Interviewer: The target is a CENP-V/GFA domain-containing protein from Sordariomycetes.

Target sequence: MEVRCQCGTVRFTTPTPAPLAVYHCHCTECRKQSSSAYGTSAIFPAAGLFPLSAELAAALGVWTRPTDRGGEMDCYFCKSCGGRVVHRIREPDGTERDVVSVKGGLVEGLRWEGAAHIFTRSAVVEIPEGVERWEAEPGDDSMPGRKGLEELKGDGATTG

Starting minibinder: NSEADKKEKERAVRFFRLVLRTYERGRITAEEVLAVLELYSAQHPKQKKLAERLMKKVRKALQ

Folding the sequences together gives this model.
Amino acid sequence: MEVRCQCGTVRFTTPTPAPLAVYHCHCTECRKQSSSAYGTSAIFPAAGLFPLSAELAAALGVWTRPTDRGGEMDCYFCKSCGGRVVHRIREPDGTERDVVSVKGGLVEGLRWEGAAHIFTRSAVVEIPEGVERWEAEPGDDSMPGRKGLEELKGDGATTG
Amino acid sequence: NSEADKKEKERAVRFFRLVLRTYERGRITAEEVLAVLELYSAQHPKQKKLAERLMKKVRKALQ
Repeated sequence: MEVRCQCGTVRFTTPTPAPLAVYHCHCTECRKQSSSAYGTSAIFPAAGLFPLSAELAAALGVWTRPTDRGGEMDCYFCKSCGGRVVHRIREPDGTERDVVSVKGGLVEGLRWEGAAHIFTRSAVVEIPEGVERWEAEPGDDSMPGRKGLEELKGDGATTG
Repeated sequence: NSEADKKEKERAVRFFRLVLRTYERGRITAEEVLAVLELYSAQHPKQKKLAERLMKKVRKALQ
């Protein structure tokens, strides 16, 4: 999928042809960073985008903030138009997450109907009936790949 | 150290599971699963043996 900031200076192709998940996040931080009722994040693998190319690294600014879980969030924005583009979490132990949050409004051809609403306890607009929703973070049952995890059971955790 | 190594292995398993679930939801193809997981594995060389075992299980699951 093609991603472009508002001015077109920041552009890249997503590592997968579809996101791993799409979230409408109603938390206060997402309202502030989007200047909207909620923010939409399309989740992609970090592999294939990070480490950033020299061109992307030059075009993006970063603002780093603490997370509620004791980690940090690197918030990448276009230096030219100021638009927020991608966020990546660094865990408290210093490891960077294997997924990134691309701002959904910048993803060309994003399918919106499969999105889950998260942090709905902070919602300021009505959420349609019949959509997946979580009062806070999505549970393990909502994470892509949970059903398939049974086939991988016992490899990393038991051998390590 | 062994605690960091254990956590890295657990994260790799979680990532492989995440990509498989995306396939099960019909959002990506089996070919795309393999491409993403191969790219991930290349970026985590300390876990080469684990990645090889996980890829074998993933290929079986995609059949």

Designer: Every structure and outcome here is a model's prediction, and none comes from an experiment.

Interviewer: How does the binder fare with p.Arg17Met, in its first helix?

Designer: It is less likely to bind, by the model, so the starting design remains the current lead. The arginine only grazes the target's Gly145, and methionine is similarly loose against Pro144 and Gly145. Elsewhere, binder Leu39 loses its packing against target Gly48. That may contribute, but the contacts offer no clear cause.

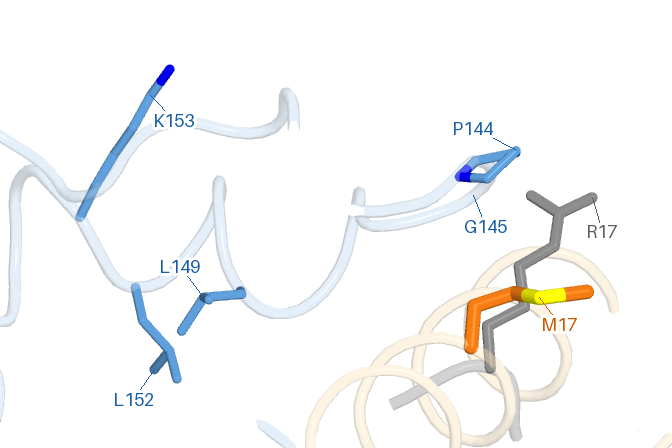
The p.Arg17Met site, with the old side chain in gray, the new one in orange, and target residues including Pro144 and Gly145 in blue. These views use one predicted model apiece and draw its polar contacts as dashes; the text counts only contacts that most of the models share.

Interviewer: What about p.Leu39Phe, in the second helix?

Designer: Predicted binding becomes far less likely, and leucine stays. It rests against the target's Ala47 and Gly48, whereas the phenylalanine candidate cannot be placed reliably. Such small target residues leave a surface close to the backbone, which may not accommodate a rigid aromatic ring.

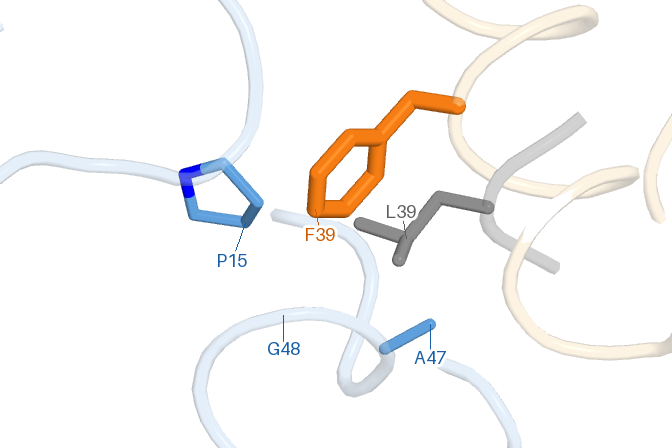
A close-up of p.Leu39Phe with target Pro15, Ala47 and Gly48.

Interviewer: And p.Leu20Arg, in the binder's first helix?

Designer: The model rates it less likely to bind, so it is dropped. Binder Leu20 has no consistent target partner in the current lead, and the arginine candidate's position is uncertain. No specific lost contact explains this, though a charge may be unwelcome where a hydrophobic side chain sits.

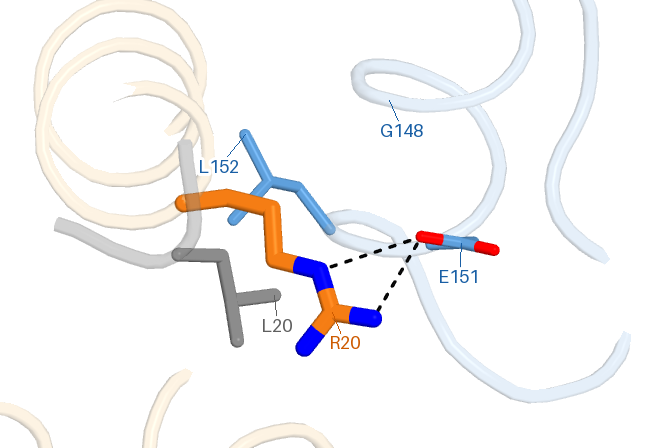
The binder's p.Leu20Arg mutation beside target Gly148, Glu151 and Leu152.

Interviewer: What does p.Lys7His do, earlier in that helix?

Designer: The predicted chance of binding is about the same, and the current lead is kept. Histidine gives up the lysine's salt bridge to target Asp93, and the binder shifts. Its Arg11 trades bonds with target Glu96 and Asp98 for packing on Thr95, while its Leu18 leaves target Pro144. Those lost contacts appear dispensable or replaceable.

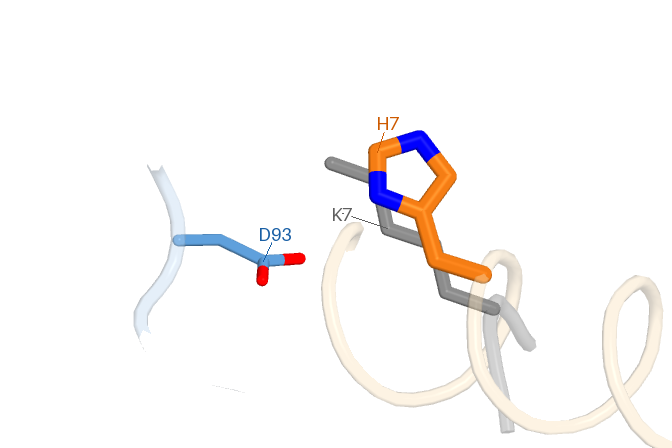
The p.Lys7His mutation shown with target Asp93.

Interviewer: One helical turn along, what happens with p.Arg11Asn?

Designer: The model sees little difference, so arginine stays. It forms a hydrogen bond to the backbone of target Glu96 and a salt bridge with Asp98, while the shorter, neutral asparagine merely brushes Thr95 and Asp98. Polar bonds often bring little net gain because water competes for the same groups, which could apply here.

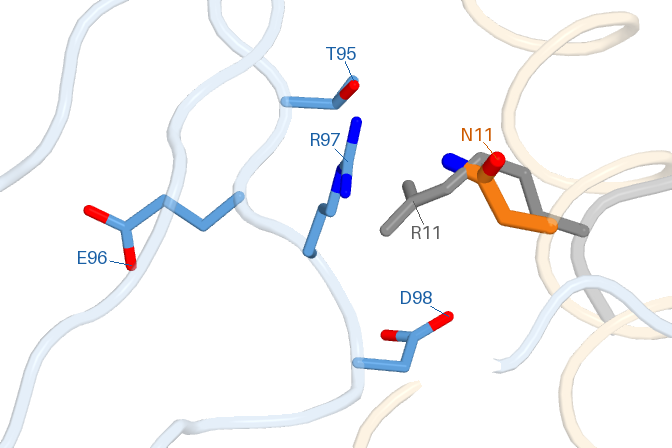
A view of p.Arg11Asn alongside target residues Thr95 through Asp98.

Interviewer: How about p.Leu18Val, also in the first helix?

Designer: This candidate is less likely to bind, by the model, and is set aside. The leucine nestles against the target's Leu20 and Pro144; valine manages only a glancing contact with target Leu149. Both are hydrophobic, so the problem is plausibly valine's shorter reach, or its poorer fit to a helix.

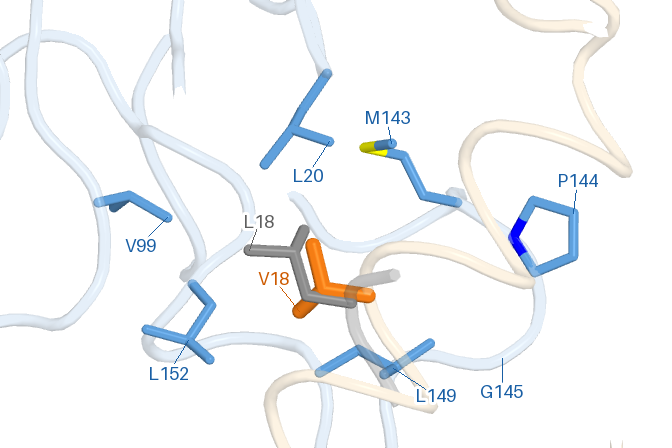
The p.Leu18Val site among target residues including Leu20, Pro144 and Leu149.

Interviewer: Back in the second helix, what comes of p.Leu39Lys?

Designer: Binding is predicted to be less likely, and leucine again stays. The model finds no dependable arrangement to replace the one with leucine against target Ala47 and Gly48. Taken with the phenylalanine result, this suggests that the patch prefers a nonpolar side chain of moderate size.

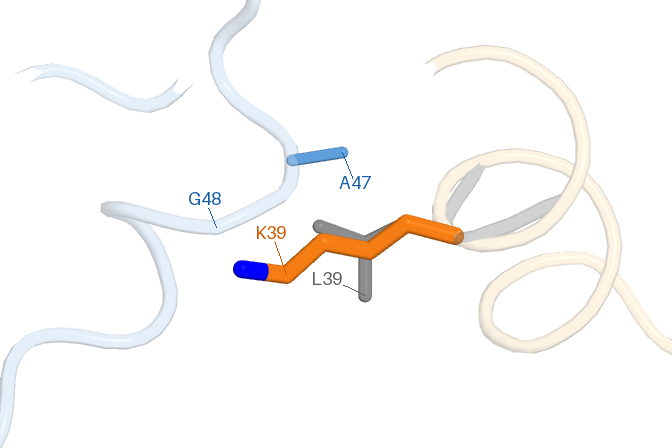
The p.Leu39Lys candidate laid onto the earlier design's pose, with target Ala47 and Gly48.

Interviewer: What about p.Arg27Asn, in the loop between the first two helices?

Designer: It lowers the modelled likelihood of binding and is not kept. The arginine skims the target from Ala18 through Val22, along with Arg111 and Gly114. With asparagine, the binder's placement is uncertain. Those light contacts may add up, or the loop's shape may matter, but the contacts do not settle it.

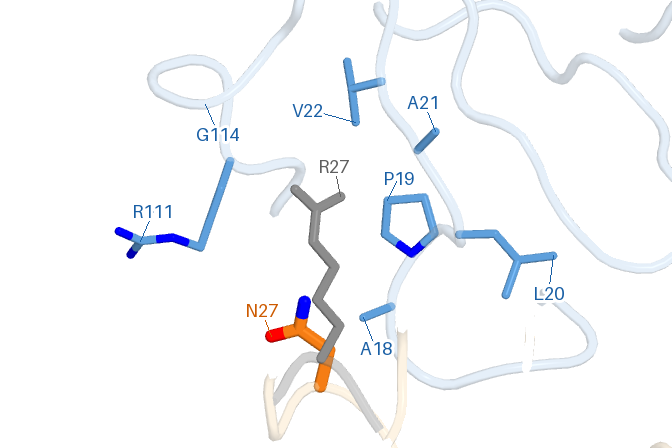
A close-up of p.Arg27Asn with target Ala18 through Val22, Arg111 and Gly114.

Interviewer: And p.Val36Ala, in the second helix?

Designer: That makes the design far less likely to bind, by the model, so valine remains. It sits against target Thr16 and Pro45, and the alanine candidate has no convincing docked position. Removing two methyl groups probably leaves a gap where close packing is needed.

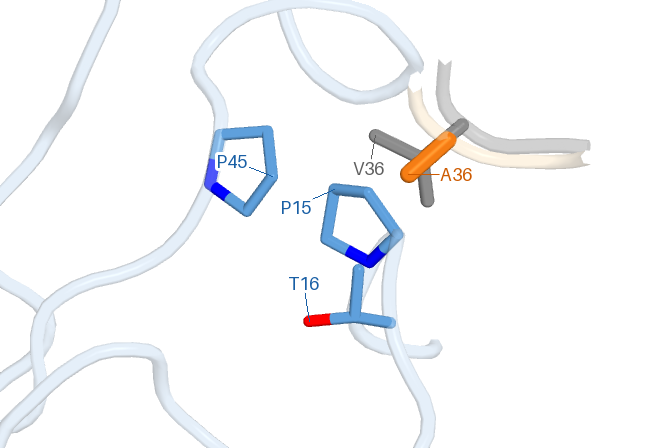
The p.Val36Ala mutation next to target Pro15, Thr16 and Pro45.

Interviewer: Further along that helix, how does p.Gln43Lys do?

Designer: The predicted chance of binding falls sharply, and the current lead stands. Glutamine lies against target Ala47 and hydrogen-bonds to the backbone of Phe50. The lysine candidate cannot be positioned with confidence. A neutral amide can both donate and accept hydrogen bonds, and a longer, charged side chain may be unable to reproduce its fit.

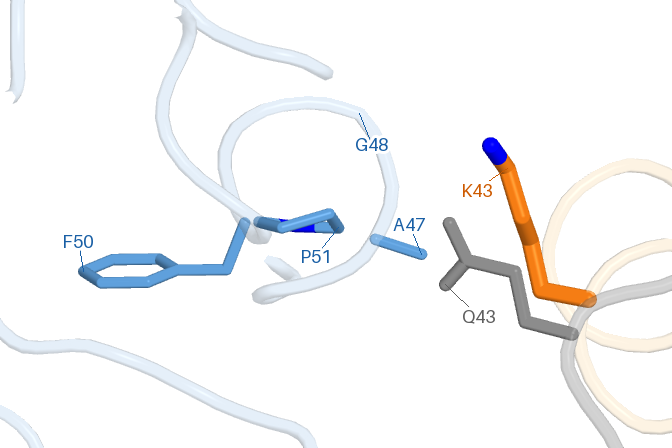
A view of p.Gln43Lys with target Ala47, Gly48, Phe50 and Pro51.

Interviewer: What happens with p.Tyr40Gln, in the same helix?

Designer: It is more likely to bind, by the model, and becomes the current lead. Both side chains touch and hydrogen-bond to target Asp98, but the binder shifts. Its Val19 now packs against the target's Leu20, and its Arg21 bonds to that residue's backbone. Binder Arg11 exchanges target Glu96 and Asp98 for a salt bridge with Asp93, and binder Leu18 loses target Pro144. The slimmer glutamine may let the binder settle more favorably while preserving the polar contact.

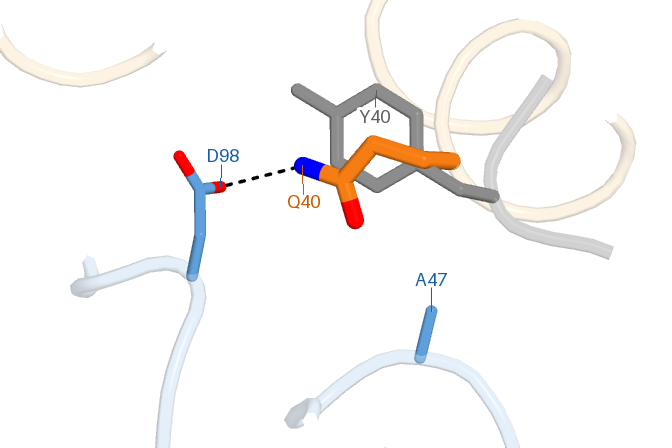
The p.Tyr40Gln site with target Ala47 and Asp98.

Interviewer: On that background, what does p.Arg14Ser do in the first helix?

Designer: The prediction is essentially unchanged, so the mutation is not adopted. Neither residue keeps a regular contact with the target, which fits that indifference. The bond from binder Gln43 to the backbone of target Phe50 reappears in this candidate, without an evident benefit.

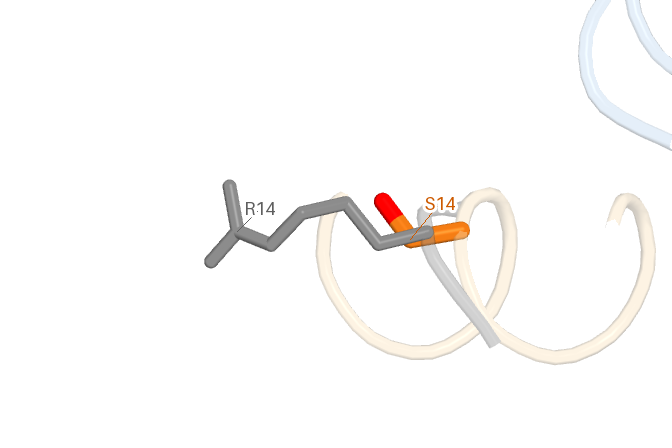
A close-up of p.Arg14Ser, with no target residue near enough to be drawn.

Interviewer: And p.Glu32Asn, early in the second helix?

Designer: The model finds binding more likely, and this mutation joins p.Tyr40Gln in the current lead. Asparagine leans on target Pro17 just as glutamate does, while binder Arg21 loses a hydrogen bond to the backbone of target Ser142. The contacts do not explain the gain, though a neutral side chain may be easier to hold against a nonpolar proline ring.

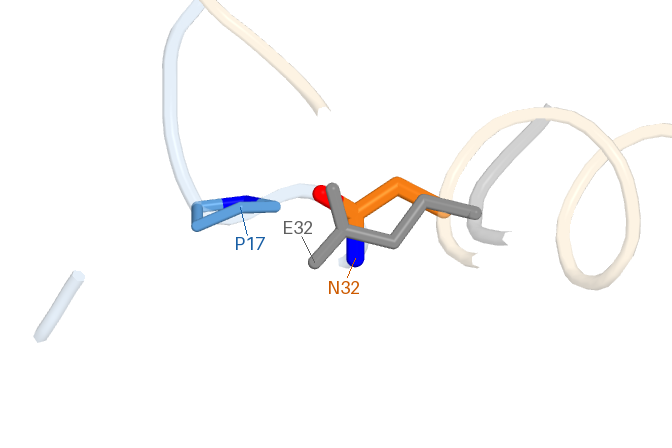
The p.Glu32Asn mutation beside target Pro17.

Interviewer: How about p.His44Lys, in the loop after the second helix?

Designer: The predicted likelihood of binding rises, so it is carried forward too. Histidine hardly reaches target Asp98, but lysine makes a salt bridge with it and a hydrogen bond to the backbone of Glu96. Its length and positive charge seem to suit this acidic stretch, apparently outweighing any repulsion from the target's nearby Arg88.

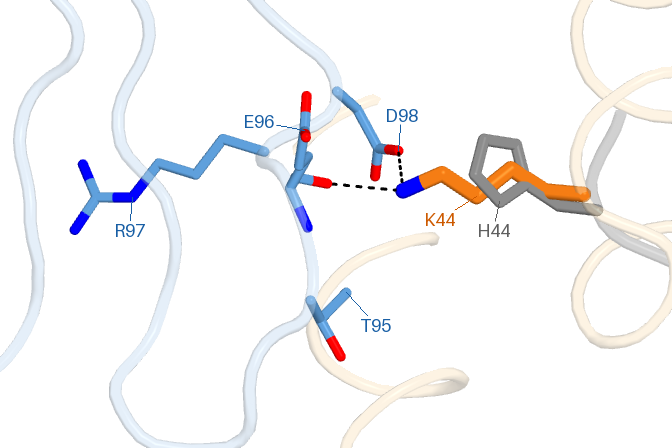
A view of p.His44Lys with target residues Thr95 through Asp98.

Interviewer: What comes of p.Val36Tyr, in the second helix?

Designer: This candidate is far less likely to bind, by the model, and is discarded. Valine fits against target Pro45 in the current lead, while tyrosine yields no trustworthy complex. Since alanine also fares badly in the starting design, the site seems to demand a particular size, with alanine too small and tyrosine too large.

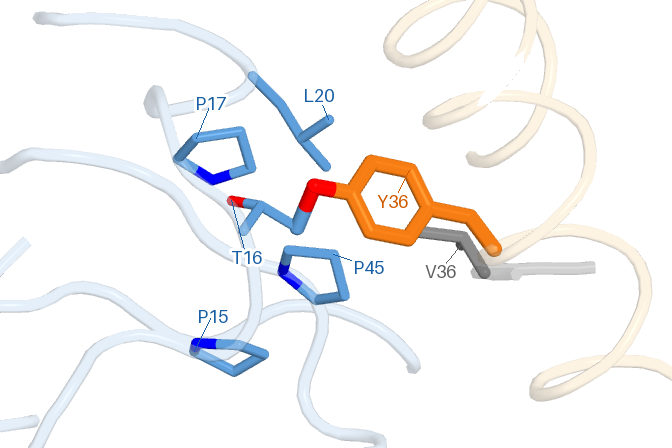
The p.Val36Tyr site among target residues including Thr16, Pro17 and Pro45.

Interviewer: And p.Lys9Leu, in the first helix?

Designer: Binding becomes more likely in the prediction, making this the current lead. Neither side chain has a lasting target contact, so the effect is probably indirect. Binder Arg11 gains a salt bridge with target Glu91 while leaving Thr95, and binder Phe15 gains packing against target Leu20. Leucine favors helices and might steady this one, but that is conjecture.

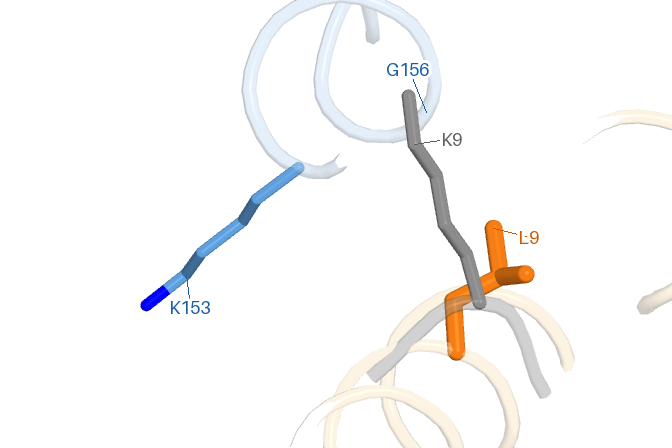
A close-up of p.Lys9Leu with target Lys153 and Gly156.

Interviewer: Which design is best overall?

Designer: The one carrying p.Lys9Leu/p.Glu32Asn/p.Tyr40Gln/p.His44Lys. By the model, it is far more likely to bind than the starting design, and its interface is predicted with confidence.

Final sequence: NSEADKKELERAVRFFRLVLRTYERGRITAENVLAVLELQSAQKPKQKKLAERLMKKVRKALQ

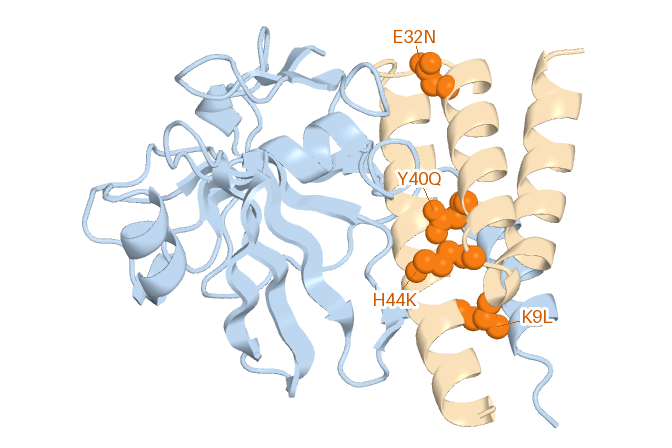
The whole final complex, with the target in pale blue, the binder in pale orange, and side chains that differ from the start as orange spheres.

Interviewer: What does this target want from a binder?

Designer: The predictions favor closely fitted hydrophobic packing with well-placed polar groups beside it. In the final complex, binder Phe15, Leu18, Val19 and Thr22 gather around target Leu20, with Phe15 also reaching Pro45 and Val99. The binder's third helix rests on target Leu152, though no candidate tests that helix.

The second helix looks most demanding. The model prefers compact valine at binder position 36 against target Pro45, leucine at 39 against target Ala47, and glutamine at 43 for the backbone of target Phe50. It also favors neutral amides at 32 and 40, and lysine at 44, with the last two both engaging target Asp98. Leucine at 9 helps without a direct contact, while positions 7, 11 and 14 tolerate the replacements tried.

The predictions argue most strongly against shrinking or enlarging binder Val36, putting an aromatic ring at 39, or placing lysine at 43. They also discourage a positive charge at binder positions 20 or 39, shortening Leu18 to valine, and exchanging Arg17 for methionine or Arg27 for asparagine, even though those arginines touch the target only lightly at the start.